Designing a nanobody against a polymerase beta nucleotidyltransferase domain

A tryptophan in a lysine-rich loop near the end of the chain marks the site on this target, a polymerase beta nucleotidyltransferase domain-containing protein from the Patescibacteria group. Every structure and binding effect below is computed, and none is measured.

The target sequence is: MIKRKYLKEITKTICRIQPNKNAQFFIYGSSLIKKRFGDVDLGIMGDVKKVDIIKLKEEFTNSTLPYFVDVVNFNTASKAFKENVFNKKIVWIKP

The starting nanobody is: EVQLLESGGGLVQPGGSLRLSCAASGRTSDIDSMGWFRQAPGKGREFVATIITFPGRTYYGDSVKGRFTISRDNSKNTAYLQMNSLRAEDTAVYYCAADEIGYNGFEEGDDDAYWGQGTQVTVSS

Structure prediction before any mutation:
């Protein structure tokens, strides 16, 4: 499971891009479940600008985090897929 | 630096209702989730419910779904647990918990979580 210090660093990175107040961010997937994992899945949903996604990907690429942060736009995901993700282990991020 | 104060516990008959309150004080602006756990004698802590500060989603343990409702008054930094259709197996000490991250379920022994001292709920005829 991802350590809290890295969750806090991801949160700070999201805060730096100053997203719209209605944008939603969350960590899901194997980084919350498995002892070993390579990727951190970061979901983005709501009032999200394309420029914010680009900025986030750049910030994570240039970061010292020991993981690849996979930024996934959920605005086009099915309702069923969203609810499956939201009803499992999840960390909601308040920028 | 966050203190949690539970209230509302007591003795109630099966089928009755209780409302628990958890008031947070101190550095409450850092709290991203609040929730309830319970511990019956001789058992480990069981997840009951969590509410996420933003976006306001709620999560429930399977044993309480449909009977319990968690809510939060952000202006008072207070979480509430409305417990309806109470059963003998709901008898436990109920602990309020708060977390700086918006995790949808706390695990026992989390170092970054804040815990209240607990309030006893007893469901008995």
């Amino acid at each position: 499971m991802i350590k809290r210090k890295y969750l806090k660093e991801i949160t700070k990175t999201i805060c730096r891009i100053q997203p719209n107040k209605n944008a939603q961010f969350f960590i899901y997937g194997s980084s919350l479940i498995k002892k070993r994992f390579g990727d951190v899945d970061l979901g983005i949903m709501g009032d999200v600008k394309k420029v914010d996604i680009i900025k986030l990907k750049e910030e994570f690429t240039n970061s010292t985090l020991p993981y690849f942060v996979d930024v996934v736009n959920f605005n086009t995901a099915s309702k069923a897929f969203k609810e499956n993700v939201f009803n499992k282990k999840i960390v909601w991020i308040k920028p | 630096e966050v203190q949690l104060l539970e209230s509302g516990g007591g003795l109630v008959q099966p089928g009755g209702s209780l409302r628990l309150s958890c008031a947070a004080s101190g550095r409450t602006s850092d709290i991203d989730s609040m929730g309830w756990f319970r511990q019956a004698p001789g058992k480990g802590r069981e997840f009951v419910a969590t509410i996420i500060t933003f976006p306001g989603r709620t999560y429930y343990g399977d044993s309480v779904k449909g009977r319990f409702t968690i809510s939060r008054d952000n202006s008072k930094n207070t979480a509430y647990l409305q417990m309806n259709s109470l059963r003998a197996e709901d008898t436990a000490v109920y602990y309020c918990a708060a977390d700086e991250i918006g995790y949808n379920g706390f695990e026992e022994g989390d170092d970054d979580a804040y815990w209240g001292q607990g309030t006893q709920v007893t469901v008995s005829s």

Numbering runs sequentially along each chain, without an antibody scheme. Each round mutates the running best, initially this starting nanobody.

The first round tries P55->D in CDR2, where the proline rests against target Q24 and W92. Does this improve the predicted fit? No, it is about unchanged, and the proline stays. The aspartate makes no lasting contact, while binder F54 shifts from target Q24 toward W92 and I93, and binder R57 hydrogen-bonds to Q24. Such gains may offset the losses.

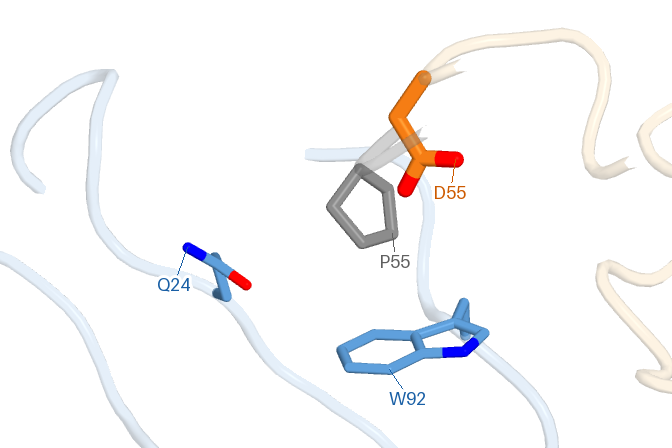
P55->D beside target Q24 and W92, with the old side chain gray, the new one orange and target residues blue. Only one of the repeated predictions is pictured each time, with dashes for its possible hydrogen bonds; only those that persist from model to model count as bonds in the text.

Y59->F removes the hydroxyl from a CDR2 tyrosine that hydrogen-bonds to target W92 and the backbone of F86. Does it weaken or strengthen the modelled association? It weakens it greatly and is dropped. The ring lies against W92, but both hydrogen bonds vanish, suggesting that packing cannot replace the hydroxyl.

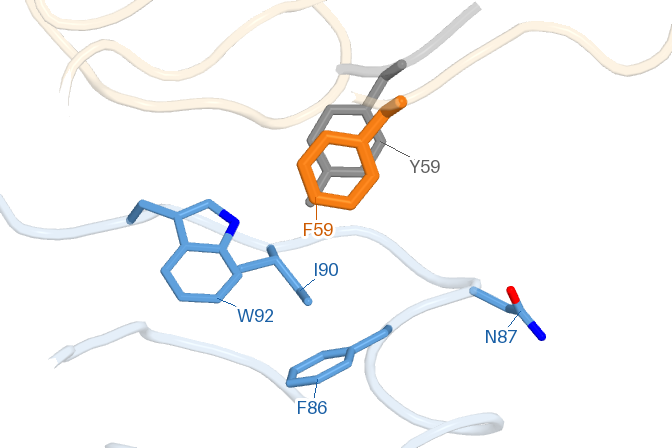
Y59->F with target F86, N87, I90 and W92.

Y103->I changes a CDR3 tyrosine that touches target M1 and V91. True or false: the variant is predicted to bind less tightly than the running best. True, so the tyrosine stays. Isoleucine keeps V91 and trades M1 for target K89, while binder E100 loses its salt bridge to target K8. A short, branched side chain probably covers this surface less well than a ring.

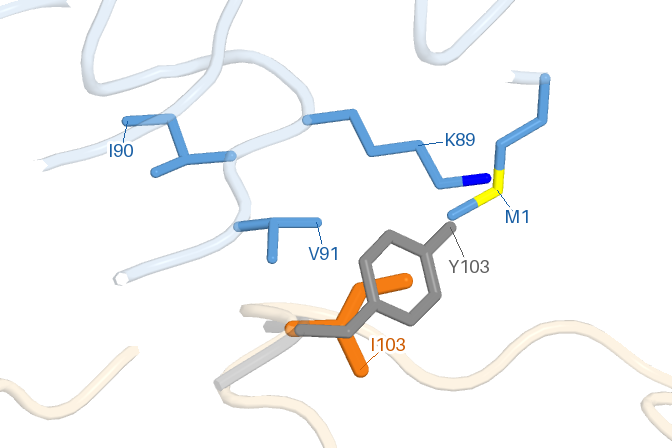
Y103->I with target M1, K89, I90 and V91.

F54->S replaces a CDR2 ring lying against target A23, Q24 and K94. Would predicted binding be unaffected? No, it drops sharply, and the mutation is discarded. Serine reaches only K94, so the likely cost is the nonpolar surface that the ring buried.

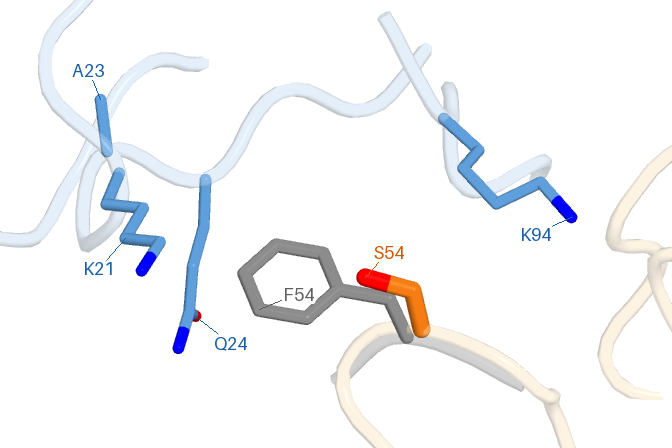
F54->S with target K21, A23, Q24 and K94.

G102->L adds a side chain to a CDR3 glycine whose backbone hydrogen-bonds to that of target W92. Does predicted binding go up, go down or stay flat? Down, steeply, and the glycine stays. The model finds no reliable way to dock the variant. Perhaps the two backbones approach too closely for leucine, or the loop needs a bend that glycine permits.

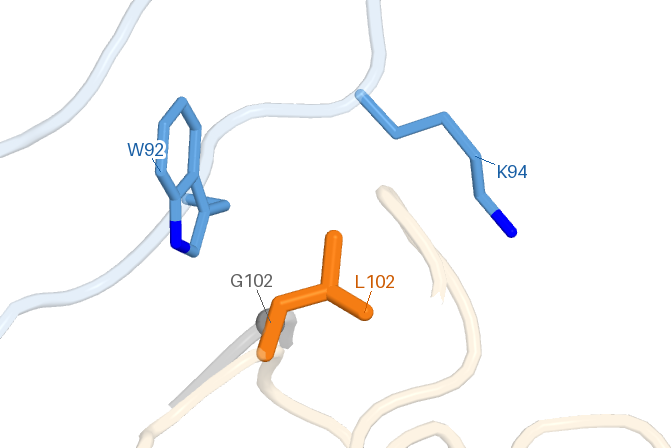
G102->L with target W92 and K94.

D112->S alters a CDR3 aspartate that sits against target R4 and forms a salt bridge with it. Does expected binding go down? Yes, plainly, and the aspartate is retained. Serine holds no stable contact with the target, which suggests that the charge pairing contributes.

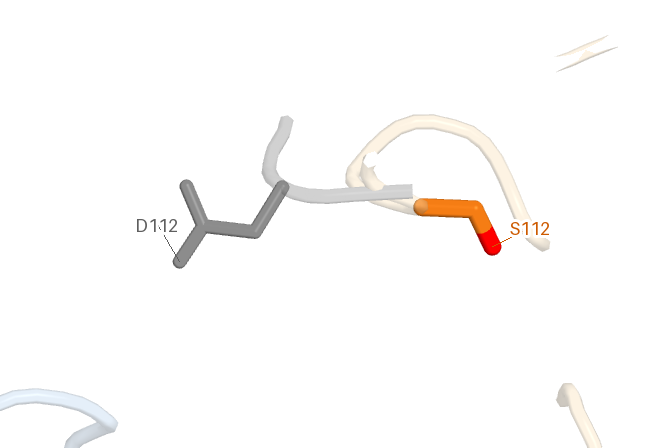
D112->S, with the old binder superimposed on the new pose.

R57->W replaces a CDR2 arginine that forms a salt bridge with target E83 and leans on F86 and W92. Does the predicted fit improve? No, it becomes far worse, and the mutation is rejected. No dependable pose emerges, so there are no new contacts to read. A rigid, neutral ring may be unable to follow the path of the flexible, charged arginine.

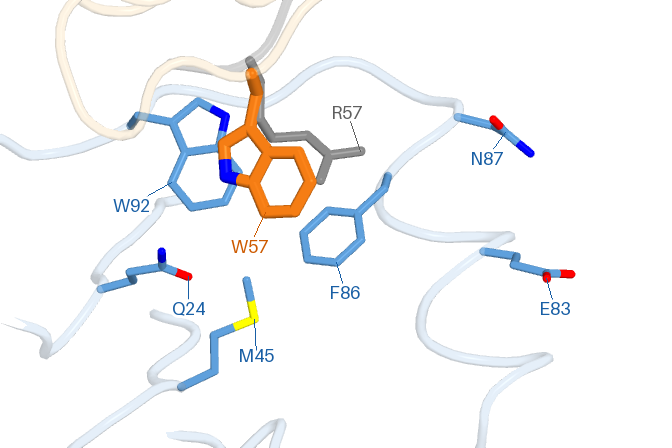
R57->W with target Q24, M45, E83, F86, N87 and W92.

Y103->E puts an acid in place of the CDR3 tyrosine touching target M1 and V91. Is the modelled association weakened or strengthened? It is much weakened, and the running best stands. Glutamate touches V91 and gains a salt bridge to target K89, but loses M1. An exposed charge pair apparently cannot repay the loss of a broad, largely nonpolar ring.

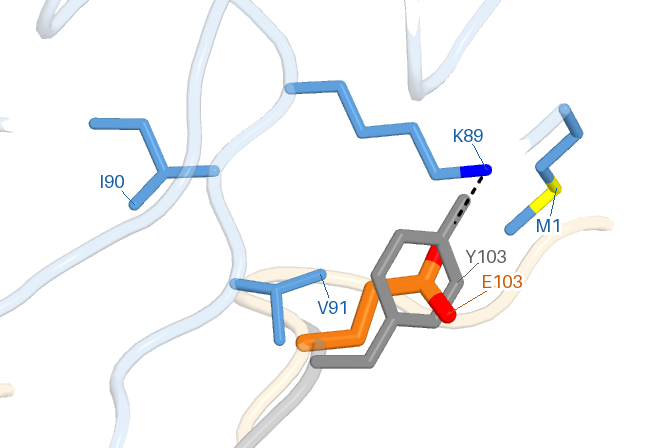
Y103->E with target M1, K89, I90 and V91.

P55->N revisits the CDR2 proline resting on target Q24 and W92. True or false: predicted binding is looser than for the running best. False; it is tighter, and this variant becomes the running best. Asparagine only grazes W92, but binder F54 moves from target Q24 onto W92 and I93, and binder R57 gains a hydrogen bond to Q24 while leaving target F86. Removing proline may let the loop settle differently. Aspartate produced the same shifts without a gain, so contacts alone do not explain the result; its charge may carry a cost.

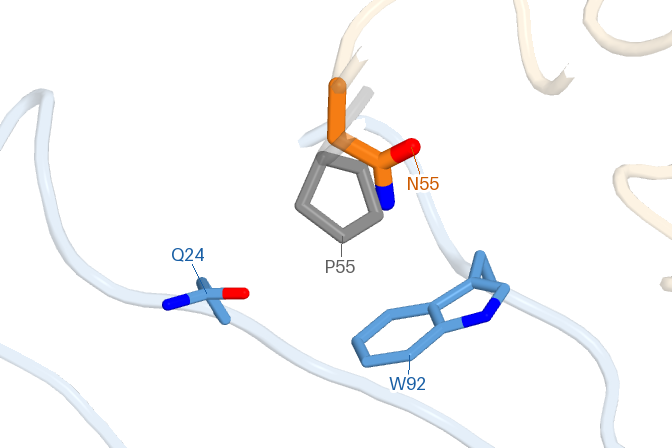
P55->N with target Q24 and W92.

N55->L replaces that new asparagine, which just brushes target W92. Would predicted binding be unaffected? Yes, essentially, so asparagine stays. Leucine settles against target Q24 and W92, and binder Y103 picks up target K89, to no net benefit. Direct packing from position 55 seems to matter little, and both of these neutral replacements for proline serve.

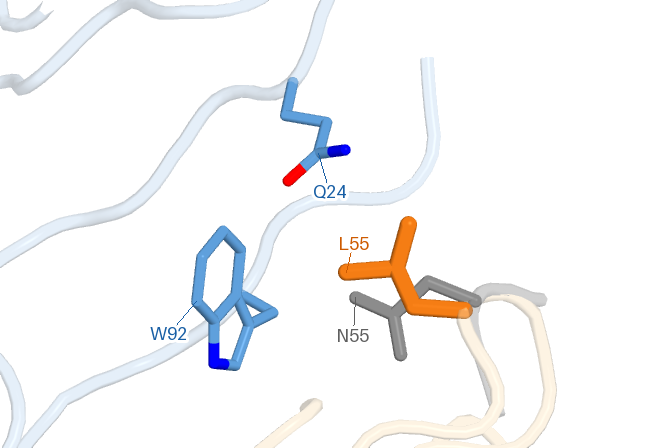
N55->L with target Q24 and W92.

F54->E changes the CDR2 ring that now lies across target W92, I93 and K94. Is predicted binding up, down or flat? Far down, and the mutation is dropped. Glutamate keeps only K94, without a salt bridge, and binder R57 loses its hydrogen bond to target Q24. As with serine, a polar group seems a poor substitute for the ring, even beside a lysine.

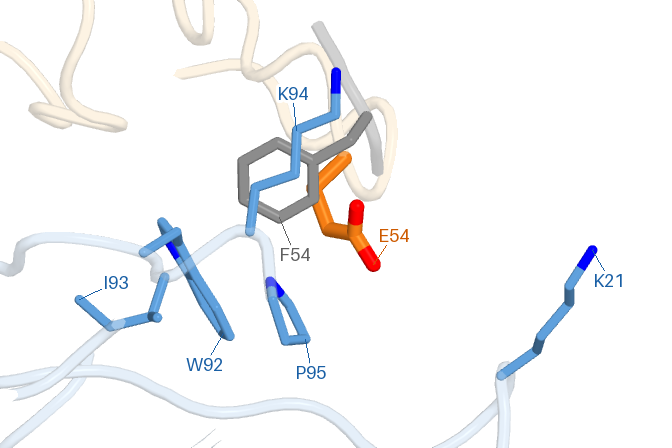
F54->E with target K21, W92, I93, K94 and P95.

D99->F replaces a CDR3 aspartate that forms a salt bridge with target R4. Does expected binding go down? No, it goes up, and the variant becomes the running best, carrying N55 along. The phenylalanine has no persistent target contact. Instead, binder E100 pairs with R4, binder D32 pairs with target K94, and binder F54 reaches target P95. Meanwhile binder I101 leaves target R4 and L7, and binder Y103 leaves target V91. The benefit is probably indirect, perhaps a reshaping of CDR3 that lets a neighboring acid take over.

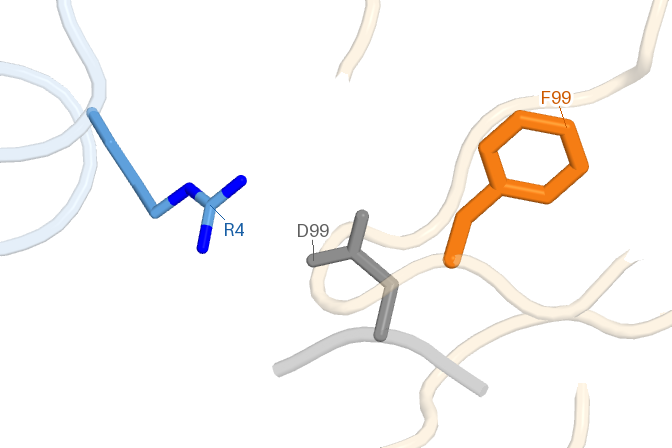
D99->F with target R4.

Y59->V shortens the CDR2 tyrosine, which still hydrogen-bonds to target W92. Does this improve the predicted fit? No, it worsens greatly, and the tyrosine is kept. Valine makes no steady contact, and salt bridges from binder D32 to target K94 and binder D111 to target K89 disappear. Together with the phenylalanine result, this points to a need for a hydroxyl held at the ring's full reach.

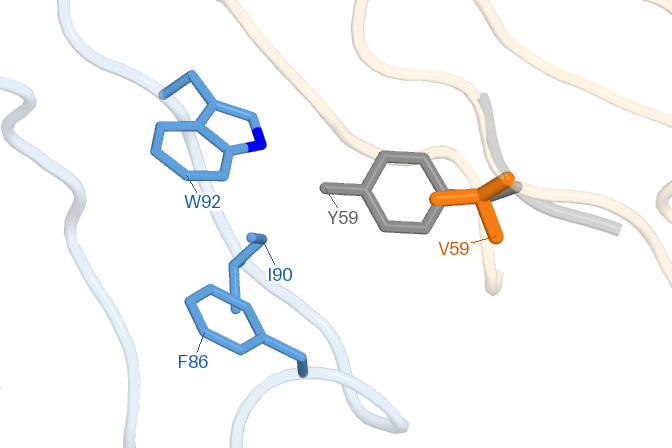
Y59->V with target F86, I90 and W92.

G102->I places a branched side chain on the CDR3 glycine paired with the backbone of target W92. Does the modelled association weaken or strengthen? It weakens severely, and the mutation is set aside. As with leucine, no trustworthy pose is found. Branching next to the backbone would plausibly worsen any crowding or strain.

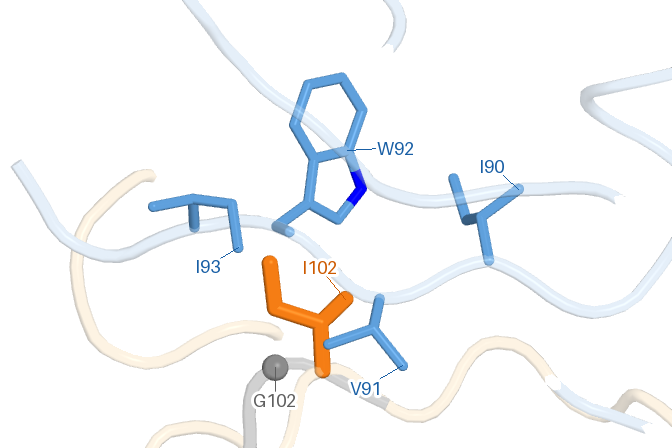
G102->I superimposed on the earlier design's pose, with target I90, V91, W92 and I93.

G102->D tries a smaller, charged side chain at the same backbone contact with target W92. True or false: the variant is predicted to bind less tightly than the running best. True, by a wide margin, so glycine remains. The placement is again uncertain. Since charged and nonpolar replacements fare alike, the obstacle is probably space or backbone geometry.

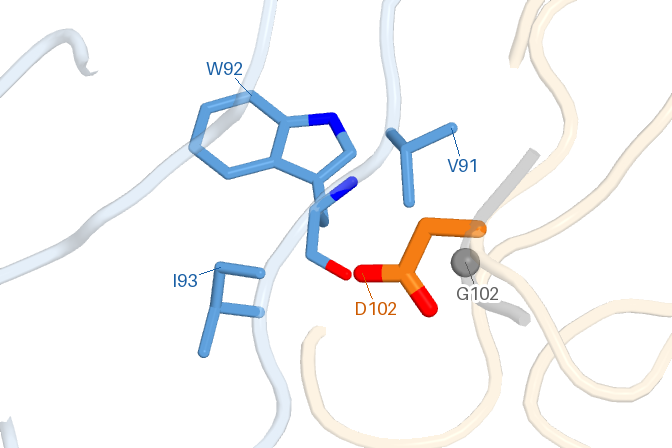
G102->D superimposed on the earlier design's pose, with target V91, W92 and I93.

Y103->Q changes the CDR3 tyrosine, which now rests on target K89. Would predicted binding be unaffected? No, it falls a long way, and the mutation is not kept. The model cannot place this variant with confidence. Glutamine is neutral, so charge alone is unlikely to explain the glutamate result. All three replacements lack the ring, and nonpolar isoleucine appears to cost least.

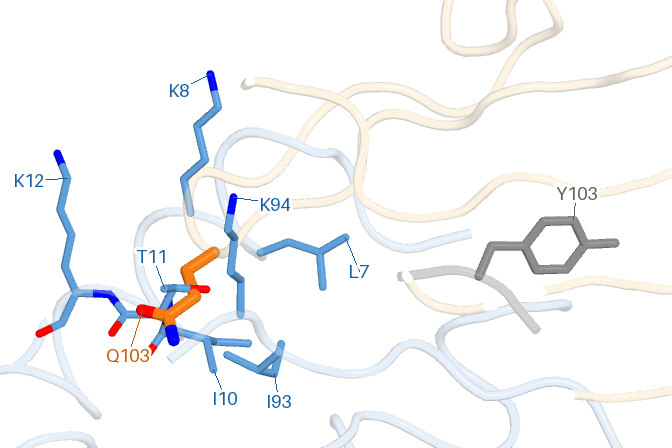
Y103->Q superimposed on the earlier design's pose, with target L7, K8, I10, T11, K12, I93 and K94.

The overall best design carries P55->N and D99->F. It has a confidently modelled interface and is predicted to bind far better than the start.

Its sequence is: EVQLLESGGGLVQPGGSLRLSCAASGRTSDIDSMGWFRQAPGKGREFVATIITFNGRTYYGDSVKGRFTISRDNSKNTAYLQMNSLRAEDTAVYYCAAFEIGYNGFEEGDDDAYWGQGTQVTVSS

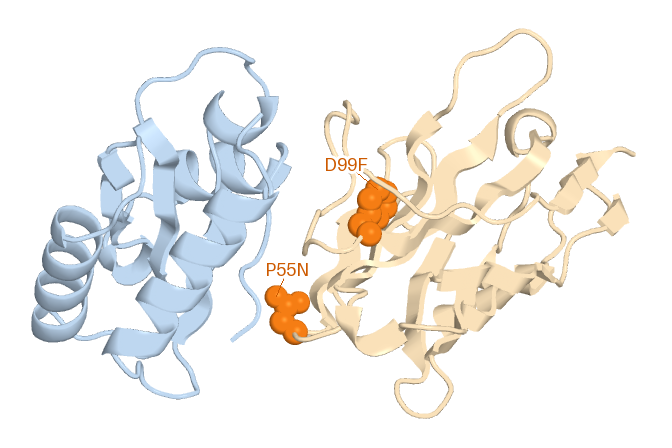
The whole final complex, with the target pale blue, the binder pale orange and side chains that differ from the start as orange spheres.

The predictions favor a binder that surrounds target W92 and follows the backbone of its loop. On the binder, that means glycine at 102 for the close backbone pairing, tyrosine at 59 for its hydrogen bond, and a large nonpolar ring at 54 across target W92 to P95. Arginine is preferred to tryptophan at binder position 57, and an aromatic residue suits 103, beside target K89. Binder I52 also touches W92, and binder N104 hydrogen-bonds to the backbone of target K88 and I90, though neither was varied.

Around this center, the models pair acids with the target's positive charges: binder E100 and D112 with R4, D111 with K89, and D32 with K94. Of these acids only D112 was tested, and its removal lowers predicted binding. Binder positions 55 and 99 offer room for change, apparently through loop shape, with asparagine or leucine favored at 55 and phenylalanine at 99. The predictions argue against adding a side chain at 102, removing the hydroxyl at 59, or trading the rings at 54 and 103 for polar groups, even when a new salt bridge is on offer.